A nanobody against triosephosphate isomerase, one mutation at a time

The target was triosephosphate isomerase from Escherichia coli, an enzyme of glycolysis. The binder was a nanobody of 124 residues, a single antibody domain that reads its target mainly through three loops, CDR1 to CDR3. Both chains are numbered sequentially from their first residue.

Target sequence: MRHPLVMGNWKLNGSRHMVHELVSNLRKELAGVAGCAVAIAPPEMYIDMAKREAEGSHIMLGAQNVDLNLSGAFTGETSAAMLKDIGAQYIIIGHSERRTYHKESDELIAKKFAVLKEQGLTPVLCIGETEAENEAGKTEEVCARQIDAVLKTQGAAAFEGAVIAYEPVWAIGTGKSATPAQAQAVHKFIRDHIAKVDANIAEQVIIQYGGSVNASNAAELFAQPDIDGALVGGASLKADAFAVIVKAAEAAKQA
Starting nanobody: QVKLEESGGGLVQAGGSLRLSCAASERNLDPILTAWFRQAPGAEREFVAVIFWKDGFTYYADSVKGRFTISRDNAKVTVYLQMNNLKREDTAVYFCAVLGRIRGSSDGRVYVYWGQGTQVTVSS

In silico complex, binder last:
């Protein structure tokens, strides 16, 4: 049975002072949490420090991106081999900001997925429709297309142990959020789409909500059967705000 | 049907105090967390505070931090919101919400239950 996972995406926020203070406070706030997996994804240059600051705790490290190449003449990139070496585990790929600002295609993201799986790392595959696509009623079509870039080229087995984050792009960074019922409907569609190929794998995939999550909506979101956690943006930058989300997920998903 | 019984609202002068309480009518409800929300006329409902039943962890909105205290009584299965140094902007209908499980329910799922709300009015 799948377990809850709450992951903090720090985005383009970091300093040595921030890493030290935030990780120290997270260790304190989350010390009693056992029923929810917790990860943080600092900017690449701070992953190693954050890993060191989190040593001895259950807080896992992730990354915000990965390159296709494992080594060589690719100045400025970070490989899956490097991420594995420094102890990152959950690697965000296909985030809406990368699809938008860096024009990452479904095909590129699928190749990143394969490279991460080959290195024994866990892809966190971000999917979701734009505002225009939502207004046109294309949410399911867009999500299916983005999943199929991996599913139809690598098979359902590739999703074993993987994470999907549903990010309604119209909600990211706007203060808007899907209602719990809206989010659940899309999360169920995502799971059912994979289940058409392999029902057992579909039951194992962790599907996170990646729109705005905070103390106001966390309990209602996590009460939904197909919302297995969150990919948290702004609230992940404050230990107490992040801790309430983690604790709500643990509480709602305990058997 | 689960009903939450909110009490303690009323009219108070600015700088005064009120204590709200929230208890479930359903004896088989196992609460997991209890939160307070409020809604002023013409505004969206906003989060105020939450307490987790397992470990007593609490979290507060910035607007009430230091003035409001959420607490619980395990024996009475009741949550309180102590509101001190009340301001006119605290005027709202206050709702409790409980994330909980009904023991012996057919689906075993958790749900969020809402109270009907209690009016708090802060006068000058």
């Amino acid at each position: 049975m799948r377990h809850p996972l709450v992951m903090g995406n720090w985005k383009l926020n970091g300093s040595r002072h921030m890493v030290h203070e935030l990780v120290s406070n997270l260790r304190k706030e989350l010390a009693g949490v056992a029923g929810c997996a917790v990860a943080i994804a600092p900017p690449e240059m701070y992953i190693d420090m954050a890993k060191r600051e989190a040593e001895g705790s259950h807080i896992m490290l992730g990354a915000q991106n990965v390159d296709l190449n494992l080594s060589g003449a690719f100045t400025g990139e970070t490989s899956a081999a490097m991420l594995k070496d420094i102890g990152a585990q959950y690697i965000i790929i296909g985030h809406s900001e990368r699809r938008t600002y860096h024009k990452e295609s479904d095909e590129l993201i699928a190749k990143k997925f394969a490279v991460l799986k080959e290195q024994g790392l866990t892809p966190v595959l971000c999917i979701g429709e734009t505002e225009a696509e939502n207004e046109a009623g294309k949410t399911e079509e867009v999500c299916a297309r983005q999943i199929d870039a991996v599913l139809k080229t690598q098979g359902a087995a590739a999703f074993e142990g993987a994470v999907i984050a549903y990010e309604p792009v119209w909600a990211i960074g706007t203060g808007k959020s899907a209602t719990p019922a809206q989010a659940q409907a899309v999360h169920k569609f995502i799971r059912d789409h994979i289940a058409k190929v392999d029902a057992n794998i579909a039951e194992q995939v962790i599907i996170q909500y990646g729109g705005s999550v905070n103390a106001s909506n966390a309990a209602e979101l996590f009460a939904q059967p197909d919302i297995d956690g969150a990919l948290v943006g702004g609230a992940s930058l404050k230990a107490d705000a992040f801790a309430v989300i983690v604790k709500a997920a643990e509480a709602a998903k305990q058997a | 049907q689960v009903k939450l019984e909110e009490s303690g609202g009323g009219l108070v002068q600015a700088g005064g105090s009120l204590r709200l309480s929230c208890a479930a009518s359903e004896r088989n409800l196992d609460p997991i967390l209890t939160a307070w929300f409020r809604q002023a006329p013409g505004a969206e409902r906003e989060f105020v505070a939450v307490i987790f039943w397992k470990d007593g962890f609490t979290y507060y909105a910035d607007s009430v931090k230091g003035r409001f205290t959420i607490s619980r009584d395990n024996a009475k299965v009741t949550v309180y919101l102590q509101m001190n140094n009340l301001k006119r902007e605290d005027t709202a209908v206050y709702f409790c919400a409980v994330l909980g499980r009904i023991r012996g329910s057919s689906d075993g799922r958790v749900y969020v239950y809402w109270g009907q709300g209690t009016q708090v009015t802060v006068s000058s």

The structures were modelled, and every effect on binding described here comes from a computed interface score, not an experiment. Whether any of these designs really binds is unknown.

In the starting model, the nanobody sat on a surface built mostly from target helices near the end of the chain. From CDR2, Phe52, Phe57 and Tyr59 packed around the target's Val244 and Lys247, while Asp55 formed a salt bridge with that same lysine. Ile32 and Leu33 of CDR1 lay against target alanines 251, 219 and 248. CDR3 covered the neighboring ground with Leu99, Val110 and Val112, and its Arg101 hydrogen-bonded to the backbone of target Gln254. Framework residues closed the edges, among them Lys65, paired with target Asp240. In each round below, one mutation was made in the parent, meaning the best design so far.

Round 1. The first mutation was p.Phe57Ile, in CDR2. With it in place, the parent was predicted to be by far the better binder, and so it stayed the parent. Phe57 had packed on the target's Val244 and Lys247. With isoleucine, the model no longer settled on a trustworthy placement, so no new contacts can be read. Isoleucine is also greasy, but it is smaller and has no aromatic ring, which may be what this spot missed.

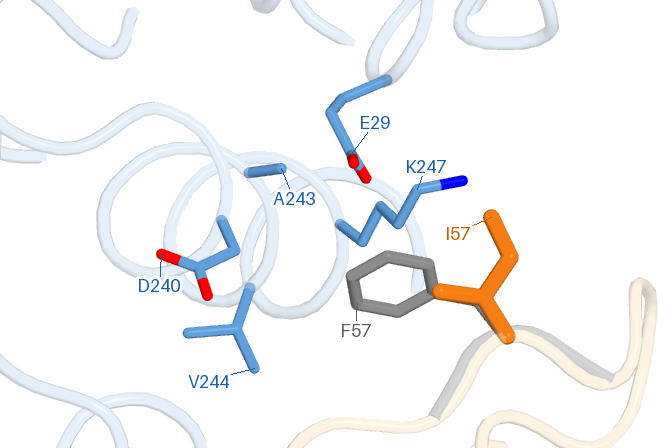
p.Phe57Ile laid onto the earlier design's pose, with the old side chain in gray, the new one in orange and target residues Glu29, Asp240, Ala243, Val244 and Lys247 in blue. These views use one predicted model apiece and draw its polar contacts as dashes; the text goes by what most predictions agree on, which may be fewer bonds.

Round 2. Next came p.Phe57Tyr, at the same position. Predicted affinity for this variant went up, and it became the new parent. Phenylalanine had packed on target Val244 and Lys247; tyrosine kept the lysine contact, gave up the valine, and gained a hydrogen bond to target Glu29. A likely reason is that tyrosine keeps the ring while adding a polar group that can satisfy a charged neighbor.

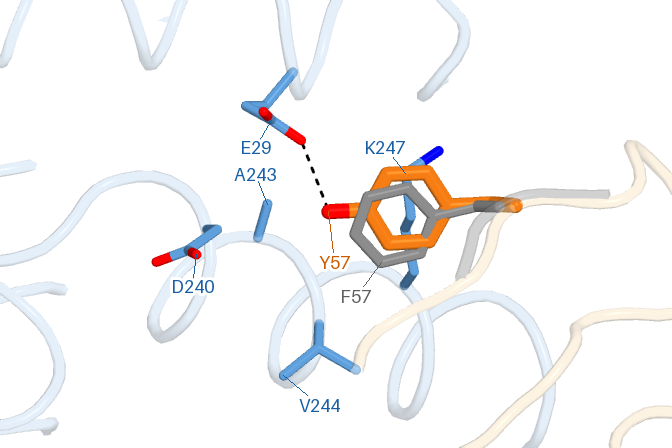
p.Phe57Tyr beside target residues Glu29, Asp240, Ala243, Val244 and Lys247.

Round 3. The mutation p.Tyr59Ser, also in CDR2, seemed in the prediction to hurt badly, and the parent was kept. Tyr59 had packed on four target residues: Ala215, Asp240, Ala241 and Val244. With serine, the model again lost any reliable placement. Serine is tiny and polar, so it probably could not fill the space the large aromatic side chain had covered.

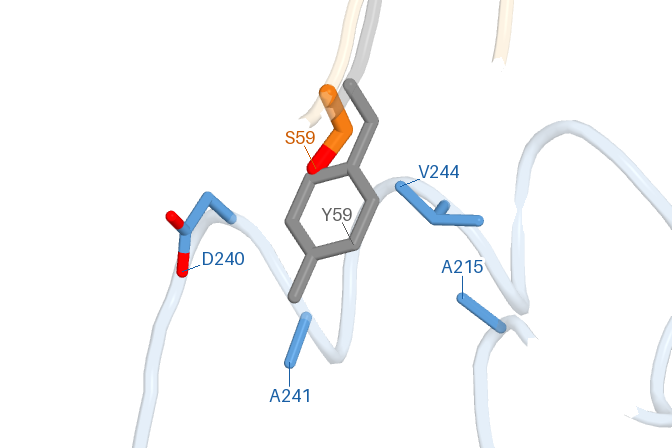
p.Tyr59Ser beside target residues Ala215, Asp240, Ala241 and Val244.

Round 4. Attention moved to CDR3 with p.Val110Arg. With this mutation, the association of the nanobody with the target was predicted to improve, and the variant became the parent. Val110 had packed on target Ala223 and Ala252. Arginine hydrogen-bonded to the backbone of the target's Ala251, Gln254 and Ala255 and packed on Ala252 and Gln254. Arg101 lost its own bond to the Gln254 backbone. The long, charged side chain presumably gained more from this polar stretch of backbone than the short, greasy valine could.

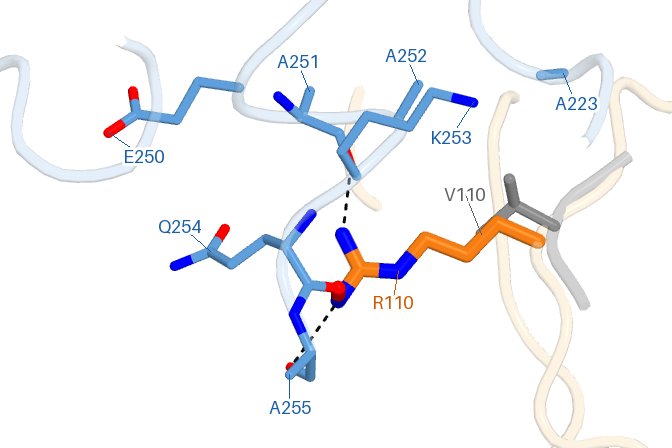
p.Val110Arg beside target residues Ala223, Glu250, Ala251, Ala252, Lys253, Gln254 and Ala255.

Round 5. In CDR1, the mutation was p.Ile32Ala. Computed for it was much tighter binding to the target, and it was carried forward as the parent. Ile32 had packed on the target's Ala251, and the smaller alanine still did. Elsewhere, the nanobody's Arg101 now hydrogen-bonded to the backbone of target Ala255. The smaller side chain may simply suit a surface of alanines better, but these modest changes do not account for so large a predicted gain.

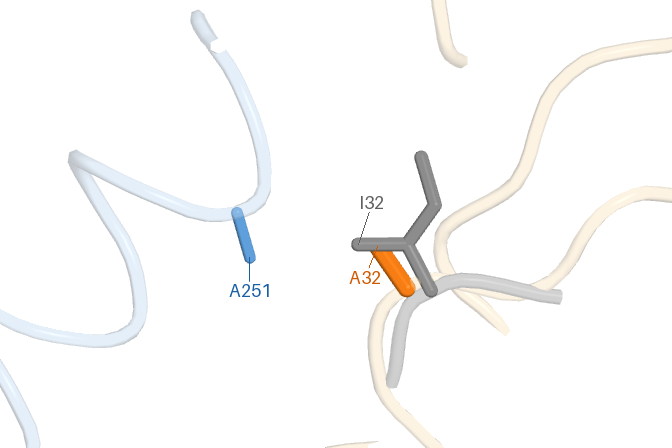
p.Ile32Ala beside target residue Ala251.

Round 6. The arginine brought in at CDR3 was then changed by p.Arg110Lys. With it, predicted binding held about steady, and the parent was retained. Arg110 had hydrogen-bonded to the backbone of target Ala251 and Gln254 and packed on Ala252 and Gln254. Lysine kept both bonds and the Ala252 contact but lost the packing on Gln254, and Arg101 lost its bond to Ala255. Lysine is also long and positively charged, which probably explains why it served nearly as well.

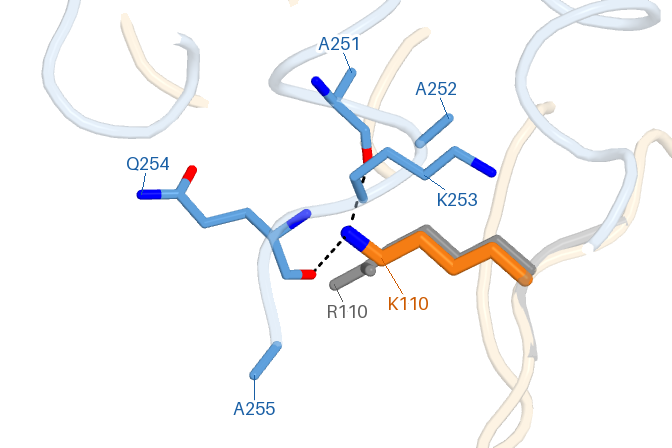
p.Arg110Lys beside target residues Ala251, Ala252, Lys253, Gln254 and Ala255.

Round 7. Position 59 was revisited with p.Tyr59Met. The parent was predicted to outperform this variant, and it remained in place. Tyr59 packed on target Ala215, Asp240, Ala241 and Val244, whereas methionine touched only Val244. Methionine is greasy and fairly long, yet it lacks the broad ring of tyrosine, which may be why it covered so much less of the target.

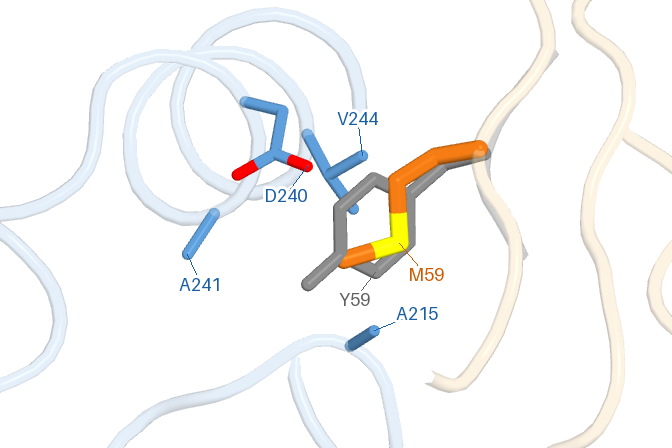
p.Tyr59Met beside target residues Ala215, Asp240, Ala241 and Val244.

Round 8. The next mutation was p.Lys54Arg, in CDR2. Predicted affinity for the variant stayed about the same, and the parent did not change. In the parent, Lys54 formed a salt bridge with the target's Glu250. Arginine preserved it, as its matching charge would suggest, but also came close to target Lys247, another positive charge. That crowding made no visible difference to the prediction.

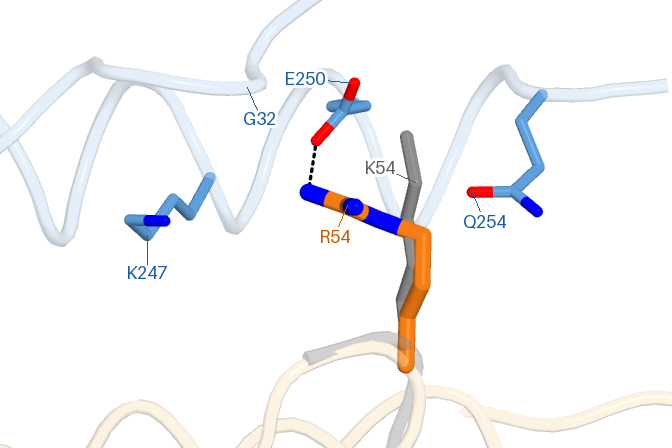
p.Lys54Arg beside target residues Gly32, Lys247, Glu250 and Gln254.

Round 9. The same residue was then changed by p.Lys54Gln. In the prediction, this seemed to do almost nothing, and the parent stayed. Glutamine is uncharged, so the salt bridge with target Glu250 was gone, leaving only faint contact with Glu250 and Gln254. The salt bridge therefore seems to have contributed little to the predicted binding.

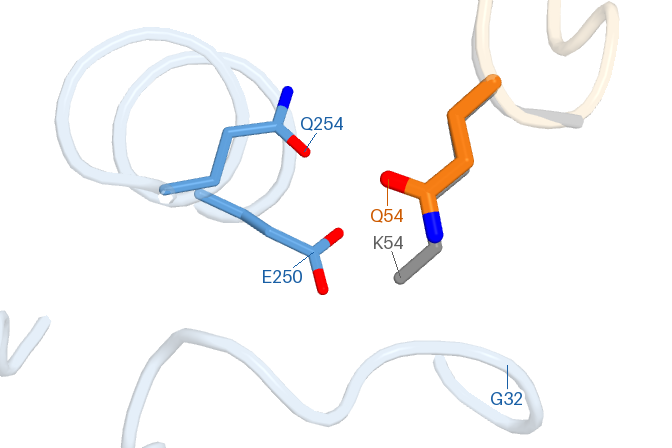
p.Lys54Gln beside target residues Gly32, Glu250 and Gln254.

Round 10. In CDR1, p.Leu29Phe was tried. The association with the target was predicted to hold at about the same level, and the parent was kept. Neither leucine nor the larger, aromatic phenylalanine made a lasting contact with the target, which fits a position lying outside the interface.

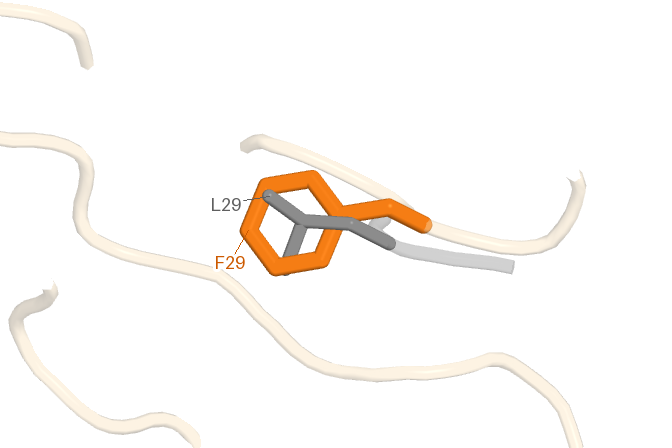
p.Leu29Phe, with no target residue close enough to be drawn.

Round 11. Back at position 57, the mutation was p.Tyr57Lys. Computed for it was weaker binding to the target, so the parent stood. Tyr57 hydrogen-bonded to target Glu29 and packed on Glu29 and Lys247. Lysine made a salt bridge with Glu29 but placed its positive charge near that of Lys247, a probable source of repulsion. Nearby, Tyr59 gained hydrogen bonds to Glu29 and Lys247 and packing on Ala243 but left Ala215, while Phe52 lost Val244 and Ala251.

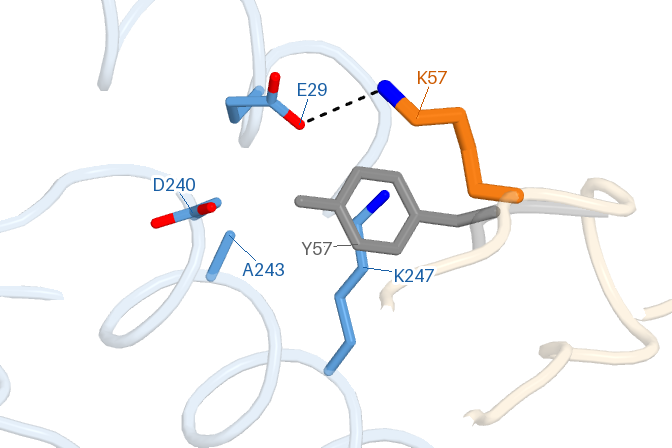
p.Tyr57Lys beside target residues Glu29, Asp240, Ala243 and Lys247.

Round 12. Another CDR2 mutation, p.Asp55Glu, followed. With it, predicted binding weakened, and the parent was kept. Asp55 formed a salt bridge with target Lys247, and glutamate kept it. The longer side chain, however, also came near the target's Glu250, and Lys54 lost its salt bridge with that residue. Two negative charges close together probably cost something here.

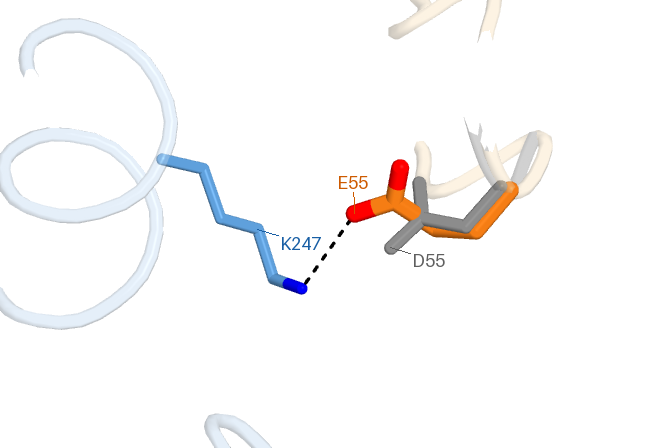
p.Asp55Glu beside target residue Lys247.

Round 13. The mutation p.Phe52Val, in CDR2, came next. The parent was predicted to be about matched by this variant, and it was not replaced. Phe52 packed on target Val244, Lys247, Ala248 and Ala251; the much smaller valine only grazed Lys247. Tyr57 picked up packing on Val244 and Leu99 on Ala219, while Leu33 lost Ala219. Those neighboring gains may have made up for the lost surface.

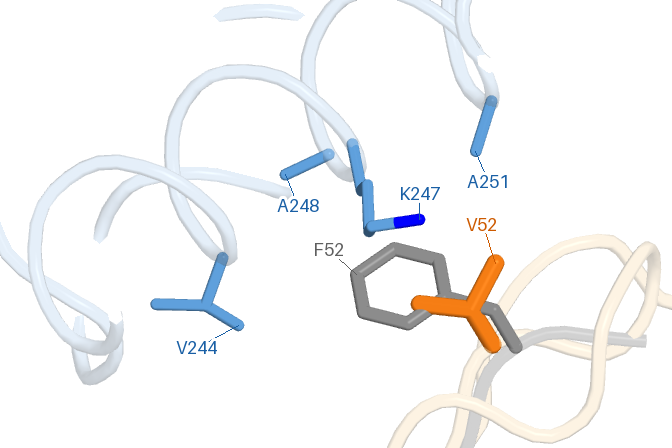
p.Phe52Val beside target residues Val244, Lys247, Ala248 and Ala251.

Round 14. In CDR3, the mutation was p.Arg101Ala. Predicted affinity stayed about the same, and the parent remained. Arg101 hydrogen-bonded to the backbone of target Ala255; alanine, too short and nonpolar to replace that bond, made no lasting contact. The bond was apparently worth little to the prediction.

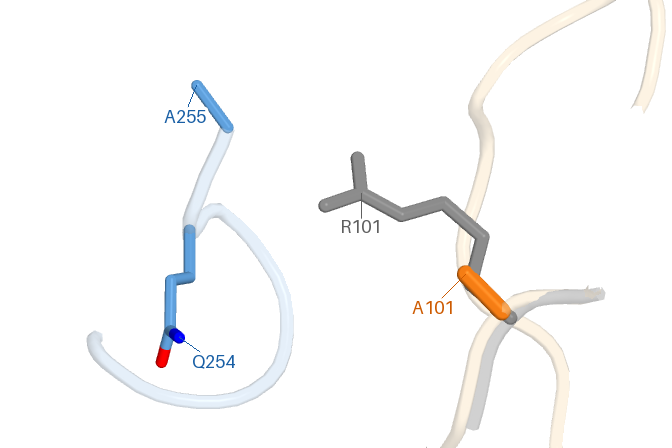
p.Arg101Ala beside target residues Gln254 and Ala255.

Round 15. Position 57 was changed once more, by p.Tyr57Asn. This seemed, in the prediction, to hurt, and the parent was kept. The hydrogen bond to target Glu29 and the packing around it disappeared, leaving a slight touch on Lys247, and Asp55 lost its salt bridge with that lysine. Asparagine is polar but small and has no ring, so it probably could not do both of tyrosine's jobs.

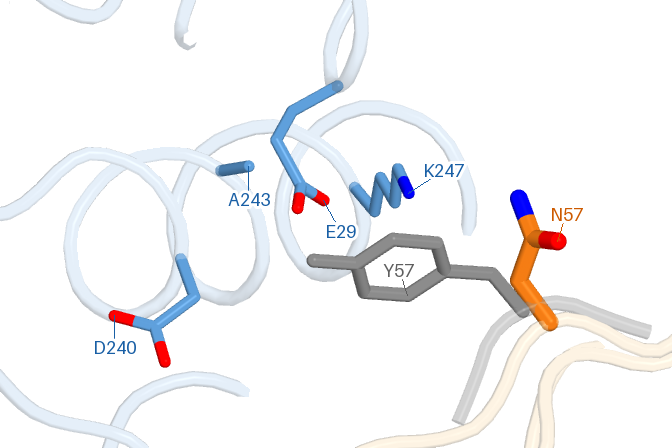
p.Tyr57Asn beside target residues Glu29, Asp240, Ala243 and Lys247.

Round 16. The mutation p.Phe52Met returned to CDR2. With it, the association with the target was predicted to hold at about the same level, and the parent stayed. Methionine kept the packing on target Lys247 and Ala248 but lost Val244 and Ala251, while Tyr57 gained contact with Val244. Another greasy side chain seems to have been an adequate substitute.

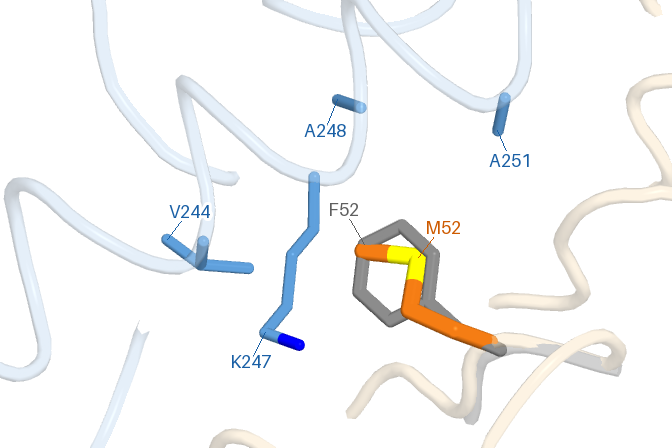
p.Phe52Met beside target residues Val244, Lys247, Ala248 and Ala251.

The best design overall was therefore the parent from round 5, which carried p.Ile32Ala/p.Phe57Tyr/p.Val110Arg. It was predicted to bind far better than the starting nanobody, and its modelled placement was confident.

Final nanobody: QVKLEESGGGLVQAGGSLRLSCAASERNLDPALTAWFRQAPGAEREFVAVIFWKDGYTYYADSVKGRFTISRDNAKVTVYLQMNNLKREDTAVYFCAVLGRIRGSSDGRRYVYWGQGTQVTVSS

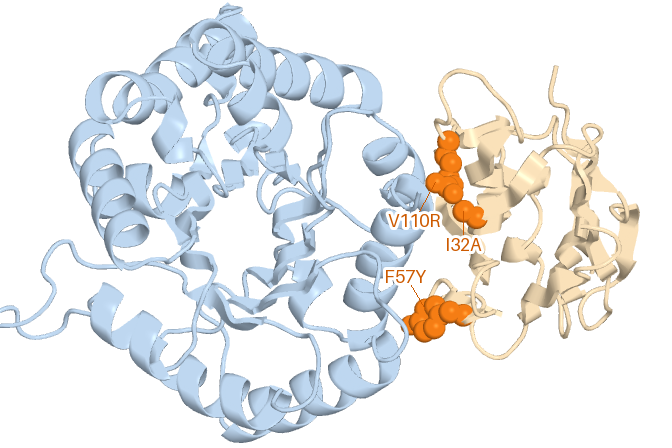
The whole final complex, with the target in pale blue, the nanobody in pale orange and the side chains that differ from the start as orange spheres.

What this target wants from a binder, as far as these predictions go, is clearest in CDR2. They favor tyrosine at position 57, where a ring can pack on target Lys247 and a polar group can reach Glu29; isoleucine, lysine and asparagine all fell short. Tyrosine is also favored at 59, spread over Ala215, Asp240, Ala241 and Val244, since serine and methionine both did worse. At 55, aspartate suits Lys247, while the longer glutamate risks crowding Glu250.

In CDR3, a long, positively charged side chain at 110 is favored, to reach the exposed backbone around Ala251 and Gln254; arginine and lysine looked nearly equal. In CDR1, small alanine at 32 is strongly favored over isoleucine against Ala251, though the reason remains unclear.

Other positions looked forgiving. Position 52 accepted phenylalanine, valine or methionine, and changes at 29, 54 and 101 barely mattered, even when a salt bridge or hydrogen bond was lost. The predictions thus advise against small or ringless side chains at 57 and 59, against a positive charge at 57 beside Lys247, and against assuming that every polar contact in a model earns its keep.